# Designing a minibinder against a Flavobacterium Arm DNA-binding domain

The target is an Arm DNA-binding domain-containing protein from Flavobacterium.

Target sequence: MKAKVNLHFYAKSTKANAKGQFPIYVRLTVDGNRTEFSTKKFIEPSRWSSEASKVKGTTEEARSINSYLDVIKSS

Starting binder: MSFRERLERLDRRIKELIEMVGDGELGRELRSLRALVRAILRLMSILGRLDPSAVDAEGMRSLKALIREKRRRARENFREVREMEEELQ

Co-folded model of the target and the binder:
Amino acid sequence: MKAKVNLHFYAKSTKANAKGQFPIYVRLTVDGNRTEFSTKKFIEPSRWSSEASKVKGTTEEARSINSYLDVIKSS
Amino acid sequence: MSFRERLERLDRRIKELIEMVGDGELGRELRSLRALVRAILRLMSILGRLDPSAVDAEGMRSLKALIREKRRRARENFREVREMEEELQ
């Protein structure tokens, strides 16, 4: 039996800021043990793809955020 | 030697033991121990890639607590691997 580390990125609607943007969270699961933390990066709900777990589009902001998420994921 | 370096060394020693004993019951146990070591190394790599100022404090504490718990479990198994290695010499 081997331990698994799974990463999931999501936009947390319950912690929206005053502008209505959602913070992007990282959820870590290790053999059923779960923890999560905020990246402190915020995005408009319409610009987040839950299916792709990343920011939509190719703007500089999208590329910057997605690059940061890729660094975490590739660890 | 840092704890990360100890885990990397342990990973290599377990790999060598698996090559010696093959796919039997002992081999399966060694693969399970190796998976734990590799999971800890990945968690530590994730922690090292995070900018502390760009992560909320509660989340950072929770991640560190998870790593600490997995390290404790790994320490318990560390002595067992050393004993197996000595018996195979």

All structures and binding changes here are computational predictions, not experimental observations.

## Helix 2 and the adjoining loop

Step 1, I46->V + D51->Y, is predicted to leave binding about the same. On binder helix 2, I46 lies against target L7 and S75, while the shorter valine reaches only S75. In the binder loop, D51 just grazes target Y68, whereas tyrosine rests against both Y68 and K41.

The binder also shifts. Its S32 and L36 gain contacts around target V30, D31 and N33, its L43 leaves target V30, and its R42 loses target V5 and a hydrogen bond to the K73 backbone. Gains and losses may cancel, and the starting design remains the reference, the design on which the next step is built.

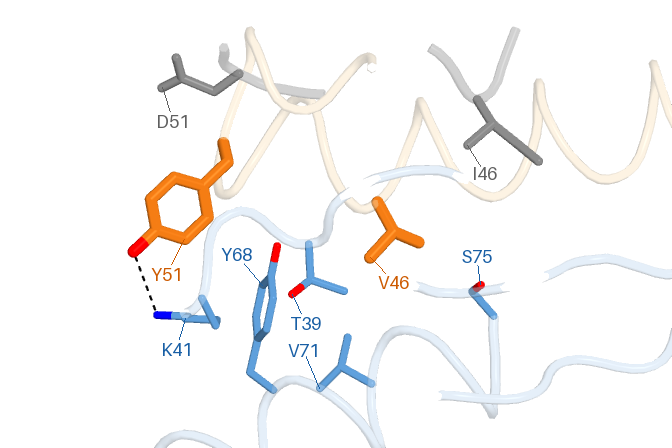
I46->V + D51->Y near target K41, Y68 and S75, with the old binder overlaid on the new pose, old side chains in gray, new ones in orange and target residues in blue. In every panel, a dashed line is a polar contact in that particular model; the text counts only contacts that most of the models share.

Step 2, A39->F + L43->F, is expected to reduce affinity. On binder helix 2, A39 brushes target A3 and V5, and L43 sits against target V30. With phenylalanine at both positions, the binder has no reliable placement on the target. The rings may be too bulky for this part of the interface, and they are not kept.

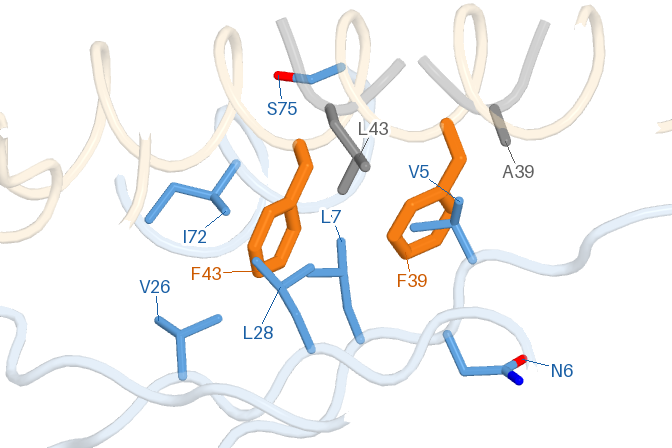
A39->F + L43->F overlaid on the reference pose, near target V5, L7, L28 and I72.

Step 3, L47->M + N77->V, is predicted to boost binding greatly. Neither binder position, 47 on helix 2 or 77 on helix 3, holds a lasting contact with the target before or after. Elsewhere, binder L36 now meets target D31, and binder D51 settles against target Y68 and hydrogen-bonds to it through its own backbone.

The effect looks indirect, perhaps a change in how the helices sit together, and it cannot be assigned to either mutation alone. Both are carried into the new reference.

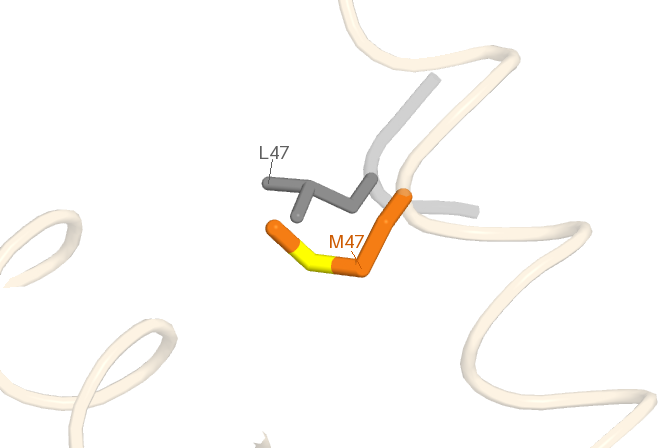
L47->M on the binder, with no target residue close enough to be drawn.

## Helix 3 and the polar contacts

Step 4, D56->G + L66->N, is expected to give a much weaker binder. D56 in the binder loop lies against S38 on a target strand, with hydrogen bonds that include a backbone-to-backbone link. L66 on binder helix 3 touches target N33.

The variant has no dependable bound structure, so the explanation is tentative. Glycine can still make backbone hydrogen bonds, but its flexibility may loosen the loop, while asparagine takes hydrophobic surface from the helix. The reference stays.

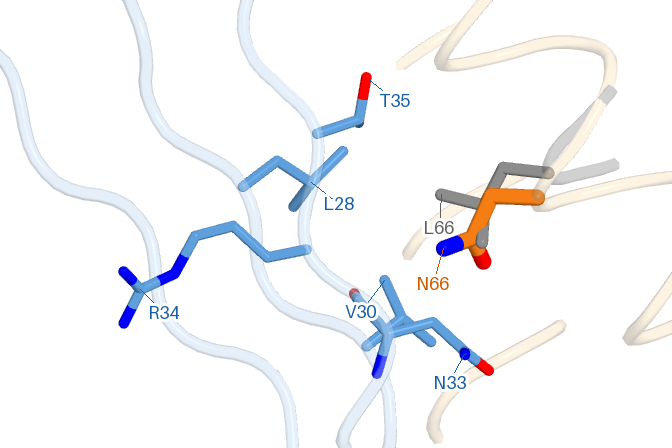
L66->N overlaid on the reference pose, near target L28, V30 and N33.

In step 5, R42->N + K70->F is predicted to diminish binding sharply. Binder R42 stretches along target V5 and S75 and hydrogen-bonds to the K73 backbone. Binder K70 lies against target V30 and N33, hydrogen-bonding to N33 and to the V30 backbone.

The new contacts are uncertain, but asparagine probably lacks the reach of arginine, and a phenylalanine side chain cannot replace the hydrogen bonds of lysine. Neither mutation is kept.

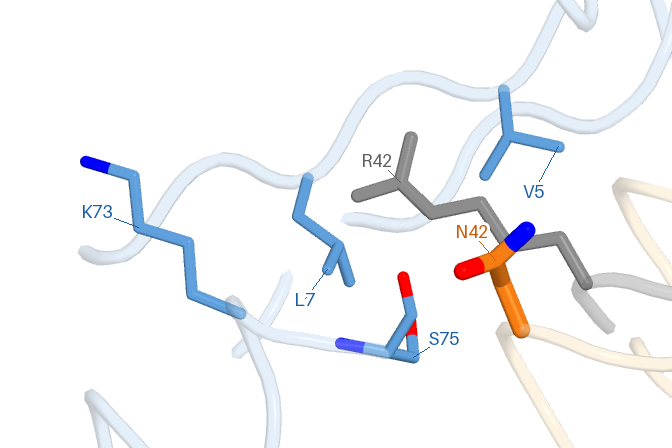
R42->N overlaid on the reference pose, near target V5, K73 and S75.

Step 6, M60->K + I67->V, is expected to enhance affinity. Both positions are on binder helix 3, and neither engages the target consistently in either design. The one visible change is that binder L66 parts from target N33, so the contacts do not explain the gain. These mutations join L47->M + N77->V in the reference.

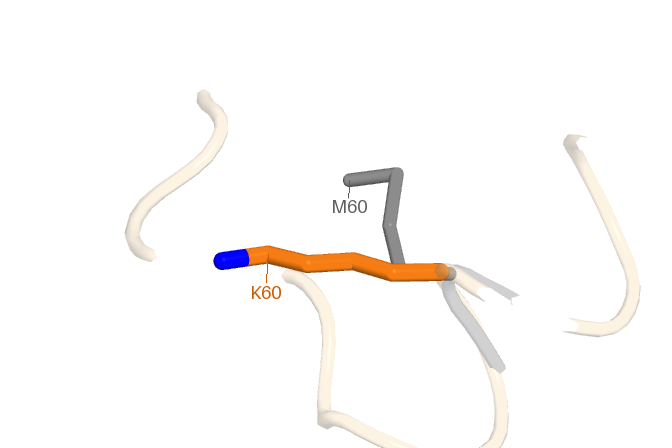
M60->K on the binder, with no target residue near enough to appear.

## The hydrophobic face of the target

With L43->V + I46->Y, the step 7 design is predicted to bind far more weakly. Binder L43 covers target V30, and binder I46 meets target L7 and S75. No trustworthy complex emerges for the variant. Valine may fall short of its partner, or the large, polar-tipped tyrosine may crowd a space suited to an aliphatic side chain. The pair is dropped.

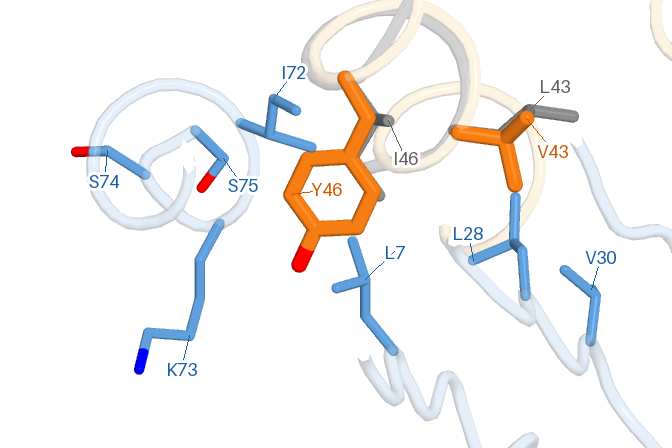
L43->V + I46->Y near target L7, L28, V30 and S75.

Step 8, A39->Q + L50->F, is expected to reduce affinity greatly. Binder A39 only skims target K4, V5 and V30, whereas glutamine presses against A3, V5 and V30 and hydrogen-bonds to D31. In the binder loop, F50 keeps the leucine's contacts with target F37 and I72 and adds V26. Binder R42 also gains a hydrogen bond to the target V5 backbone.

However, binder L36 leaves target D31, binder L43 leaves target V30, and the binder D51 backbone loses its bond to target Y68. The larger side chains may win local contacts by displacing their neighbors, so added contacts need not mean a better fit. The reference is unchanged.

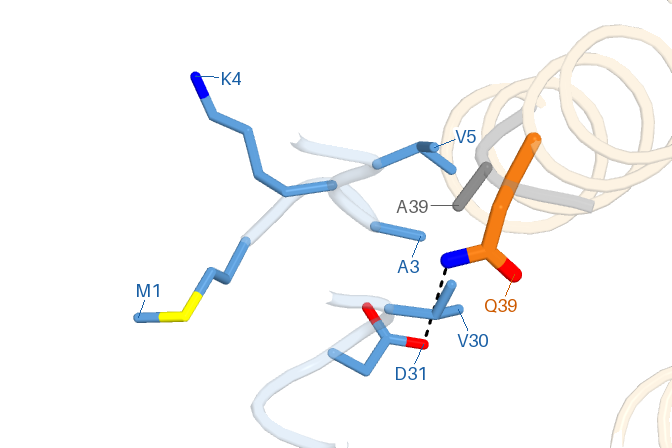
A39->Q near target A3, V5, V30 and D31.

## Around target F37 and S38

Step 9, L50->I + D56->E, is predicted to diminish binding severely. Binder L50 bridges target F37 and I72, and binder D56 ties the loop to target S38. Both mutations preserve chemical character, yet the variant cannot be placed with confidence. Branching nearer the backbone at 50, or an extra methylene at 56, may upset a loop that depends on exact shape. Neither is retained.

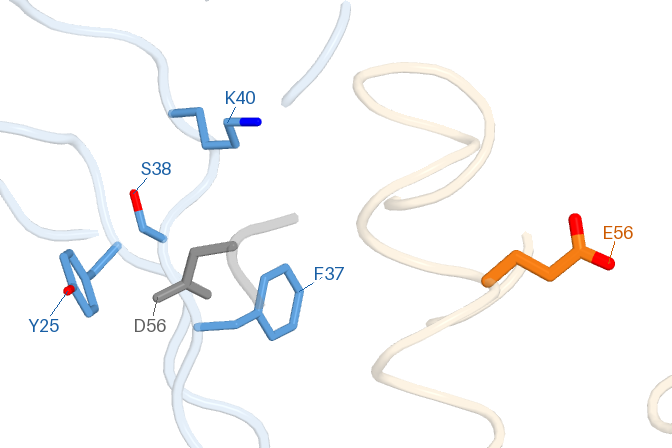
D56->E overlaid on the reference pose, near target Y25, F37, S38 and K40.

The step 10 design, D51->S + L63->P, is expected to be a far weaker binder. In the reference, binder D51 touches and hydrogen-bonds to target Y68, and binder L63 leans on target F37. How the variant would sit is unclear. Proline lacks a backbone NH and may distort helix 3, although a cost from the serine cannot be excluded. The reference stands.

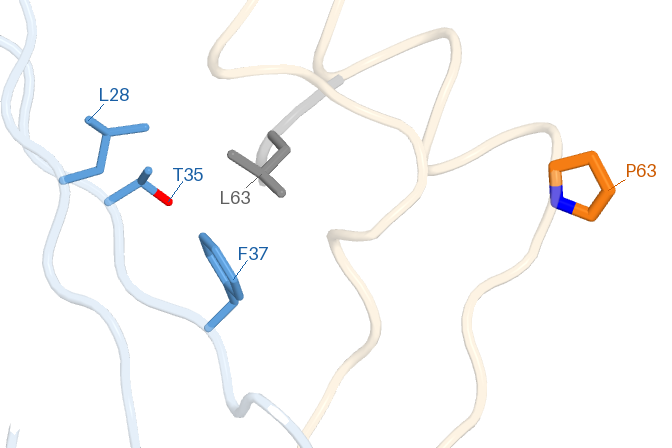
L63->P overlaid on the reference pose, near target L28, T35 and F37.

Step 11, A35->L + V55->I, leaves predicted affinity essentially unchanged. Binder position 35 on helix 2 still touches target M1, and loop position 55 still touches target F37. Both sites seem to accept a larger aliphatic side chain without finding a new partner. The mutations are not carried forward.

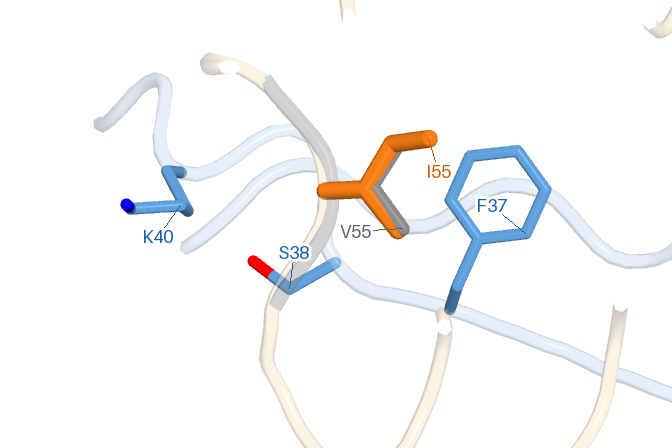
V55->I near target F37, S38 and K40.

## Contacts with the target helix and strands

In step 12, R42->E + K70->F is expected to reduce affinity steeply. Binder R42 hydrogen-bonds to the backbone of target K73 and S75, and binder K70 to target V30 and N33. The variant yields no reliable complex. Glutamate reverses the charge and cannot donate side-chain hydrogen bonds to backbone carbonyls, which plausibly hurts. Since step 5 also contains K70->F, however, neither step isolates position 42. Both mutations are discarded.

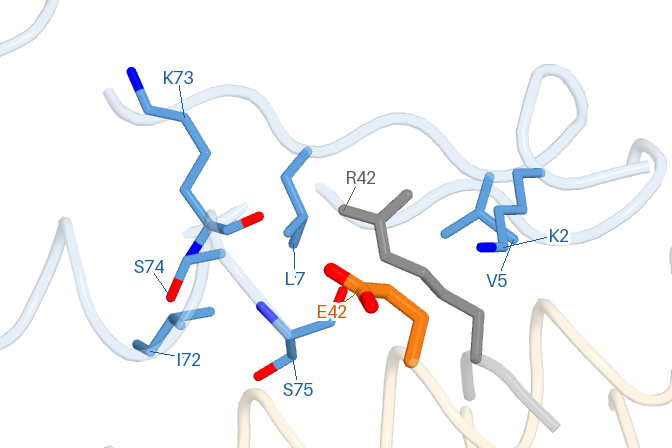
R42->E overlaid on the reference pose, near target V5, K73 and S75.

The step 13 design, R38->Y + A54->V, is predicted to bind much more weakly. Position 38 on binder helix 2 has no persistent target partner with either side chain. In the loop, binder A54 nestles against target T39 and Y68, but valine keeps only Y68.

Binder D51 also loses its hold on target Y68, and binder D56 loses its backbone-to-backbone bond with target S38, although binder L66 regains target N33. The branched valine may be pushing the loop out of position. The variant is set aside.

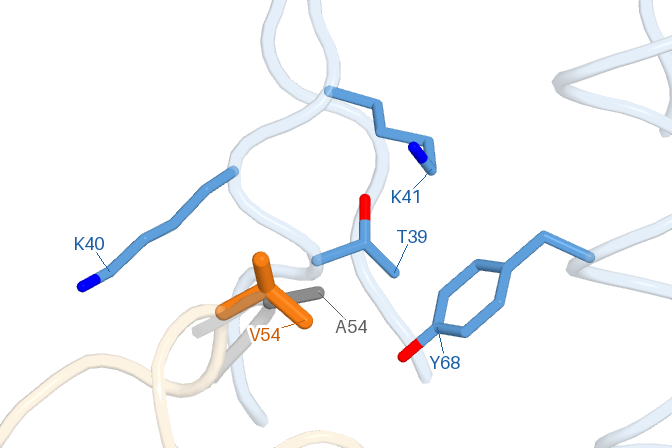
A54->V near target T39, K40, K41 and Y68.

Step 14, L50->F + K70->R, is predicted to diminish binding greatly. It alters the binder leucine against target F37 and I72 and the binder lysine bonded to target V30 and N33, and the resulting arrangement is uncertain. Arginine keeps the charge, but its broad tip has a different hydrogen-bonding geometry. L50->F also appears in step 8, which makes the ring a suspect, though it is not tested alone. The reference holds.

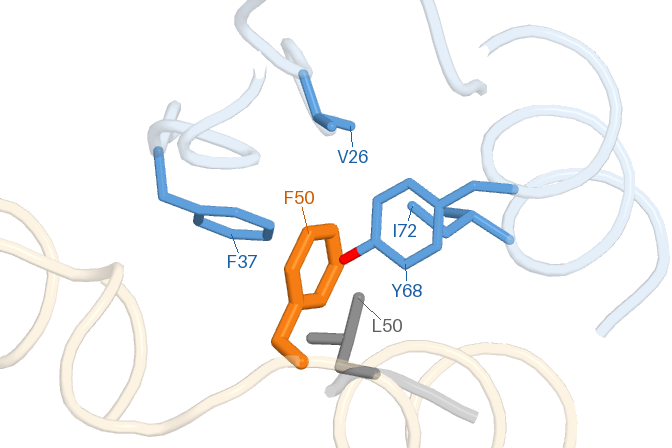
L50->F near target V26, F37, Y68 and I72.

Step 15, I46->L + L63->I, is expected to produce a much weaker binder. Binder position 46 trades target L7 and S75 for L28 and I72, while position 63 stays on target F37. Binder L66 returns to target N33, and binder R42 loses its bond to the target K73 backbone.

These side chains are isomers, so shape is a likelier cause than size. Step 1 suggests that position 46 may prefer branching next to the backbone, as in valine and isoleucine, but the accompanying mutations cloud that comparison. The swap is not kept.

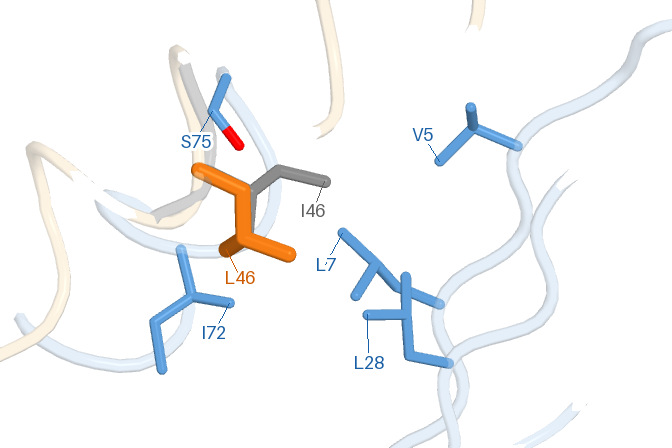
I46->L near target L7, L28, I72 and S75.

## Around target T35 and T39

For step 16, R38->Y + S62->Y, the prediction is much weaker binding. Binder R38 has no stable target contact, while S62 on binder helix 3 hydrogen-bonds to target T35. The variant finds no convincing placement. Tyrosine keeps a hydroxyl but carries it much farther out, probably too far for this partner. R38->Y, shared with step 13, may also contribute. Neither enters the reference.

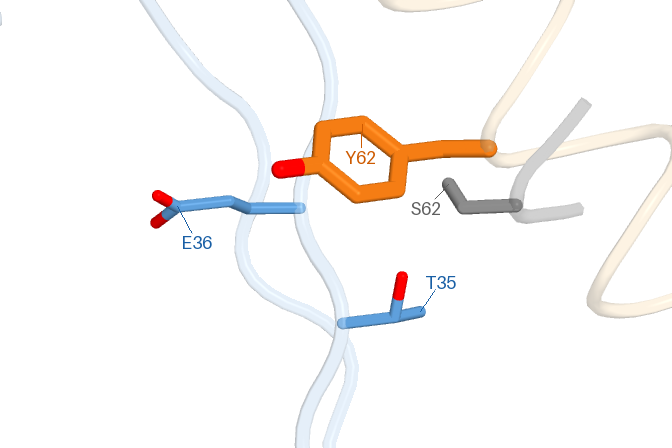
S62->Y near target T35 and E36.

Step 17, R34->A + L43->I, is expected to reduce affinity by a wide margin. Binder position 34 on helix 2 makes no lasting target contact in either form. Binder I43 keeps the leucine's contact with target V30 and adds V5. Binder A39, R49 and L66 also gain contacts with target A3, S75 and V30, respectively.

Against this, binder L36 leaves target D31, and hydrogen bonds disappear from binder R42 to the target K73 backbone and from binder S62 to target T35. The helices may have settled into a poorer fit, and the reference is retained.

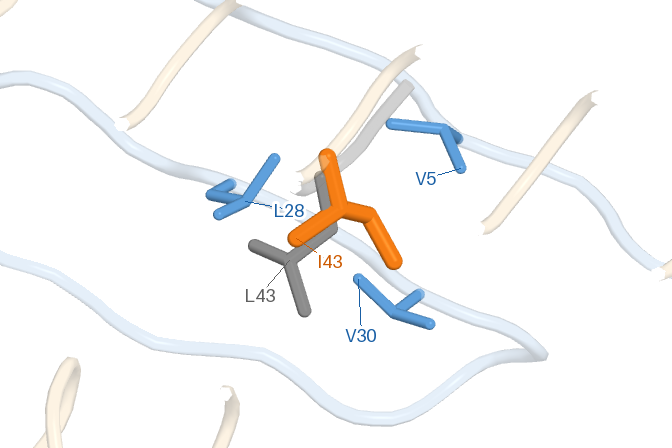
L43->I near target V5, L28 and V30.

In step 18, L33->N + A54->P is predicted to diminish binding sharply. Binder L33 on helix 2 has no regular target partner, while binder A54 fits against target T39 and Y68. The bound structure of the variant is unresolved. Asparagine could destabilize the helix, or proline could force an unsuitable bend on the loop. Neither is adopted.

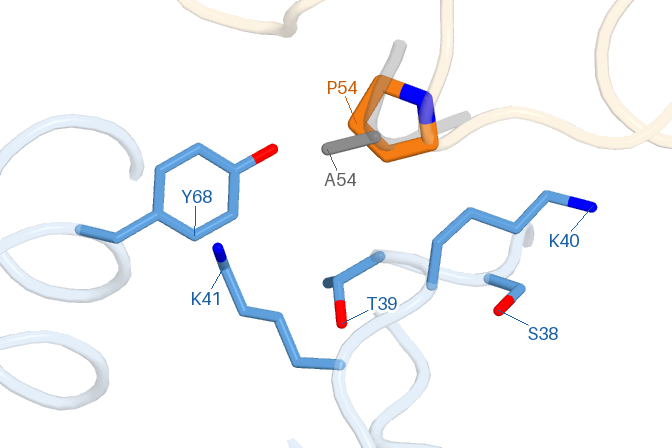
A54->P near target S38, T39 and Y68.

## The interface as a whole

The best design is the step 6 reference, carrying L47->M + M60->K + I67->V + N77->V. It is predicted to bind far more tightly than the starting design, and its interface is modelled with confidence.

Final binder: MSFRERLERLDRRIKELIEMVGDGELGRELRSLRALVRAILRLMSIMGRLDPSAVDAEGKRSLKALVREKRRRAREVFREVREMEEELQ

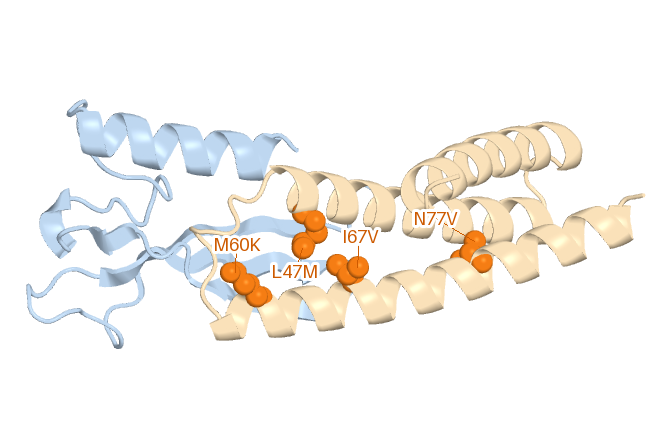
The final complex, with the target in pale blue, the binder in pale orange and the side chains that differ from the start as orange spheres.

The predictions favor aliphatic side chains of the existing size and shape over the target's hydrophobic face: binder L43 on target V30, binder I46 on target L7, and binder L50, V55 and L63 around target F37. On either side, they favor long, positively charged hydrogen-bond donors, with binder R42 at the backbone of target K73 and S75 and binder K70 at target V30 and N33. Short side chains appear to suit the close approaches, where binder D51 and A54 meet target Y68, binder D56 meets target S38, and binder S62 meets target T35.

Because the mutations come in pairs, lessons about single positions remain inferences. The predictions disfavor variants that add aromatic bulk at binder positions 39, 43, 46, 50 or 62, replace R42 or K70, put proline at 54 or 63, or replace D56. Even swaps between leucine and isoleucine at the interface accompany large predicted losses, whereas positions 35 and 55 tolerate larger aliphatic residues. Overall, the predictions favor preserving the contact residues and tuning positions away from the target, as with binder M47, K60, V67 and V77.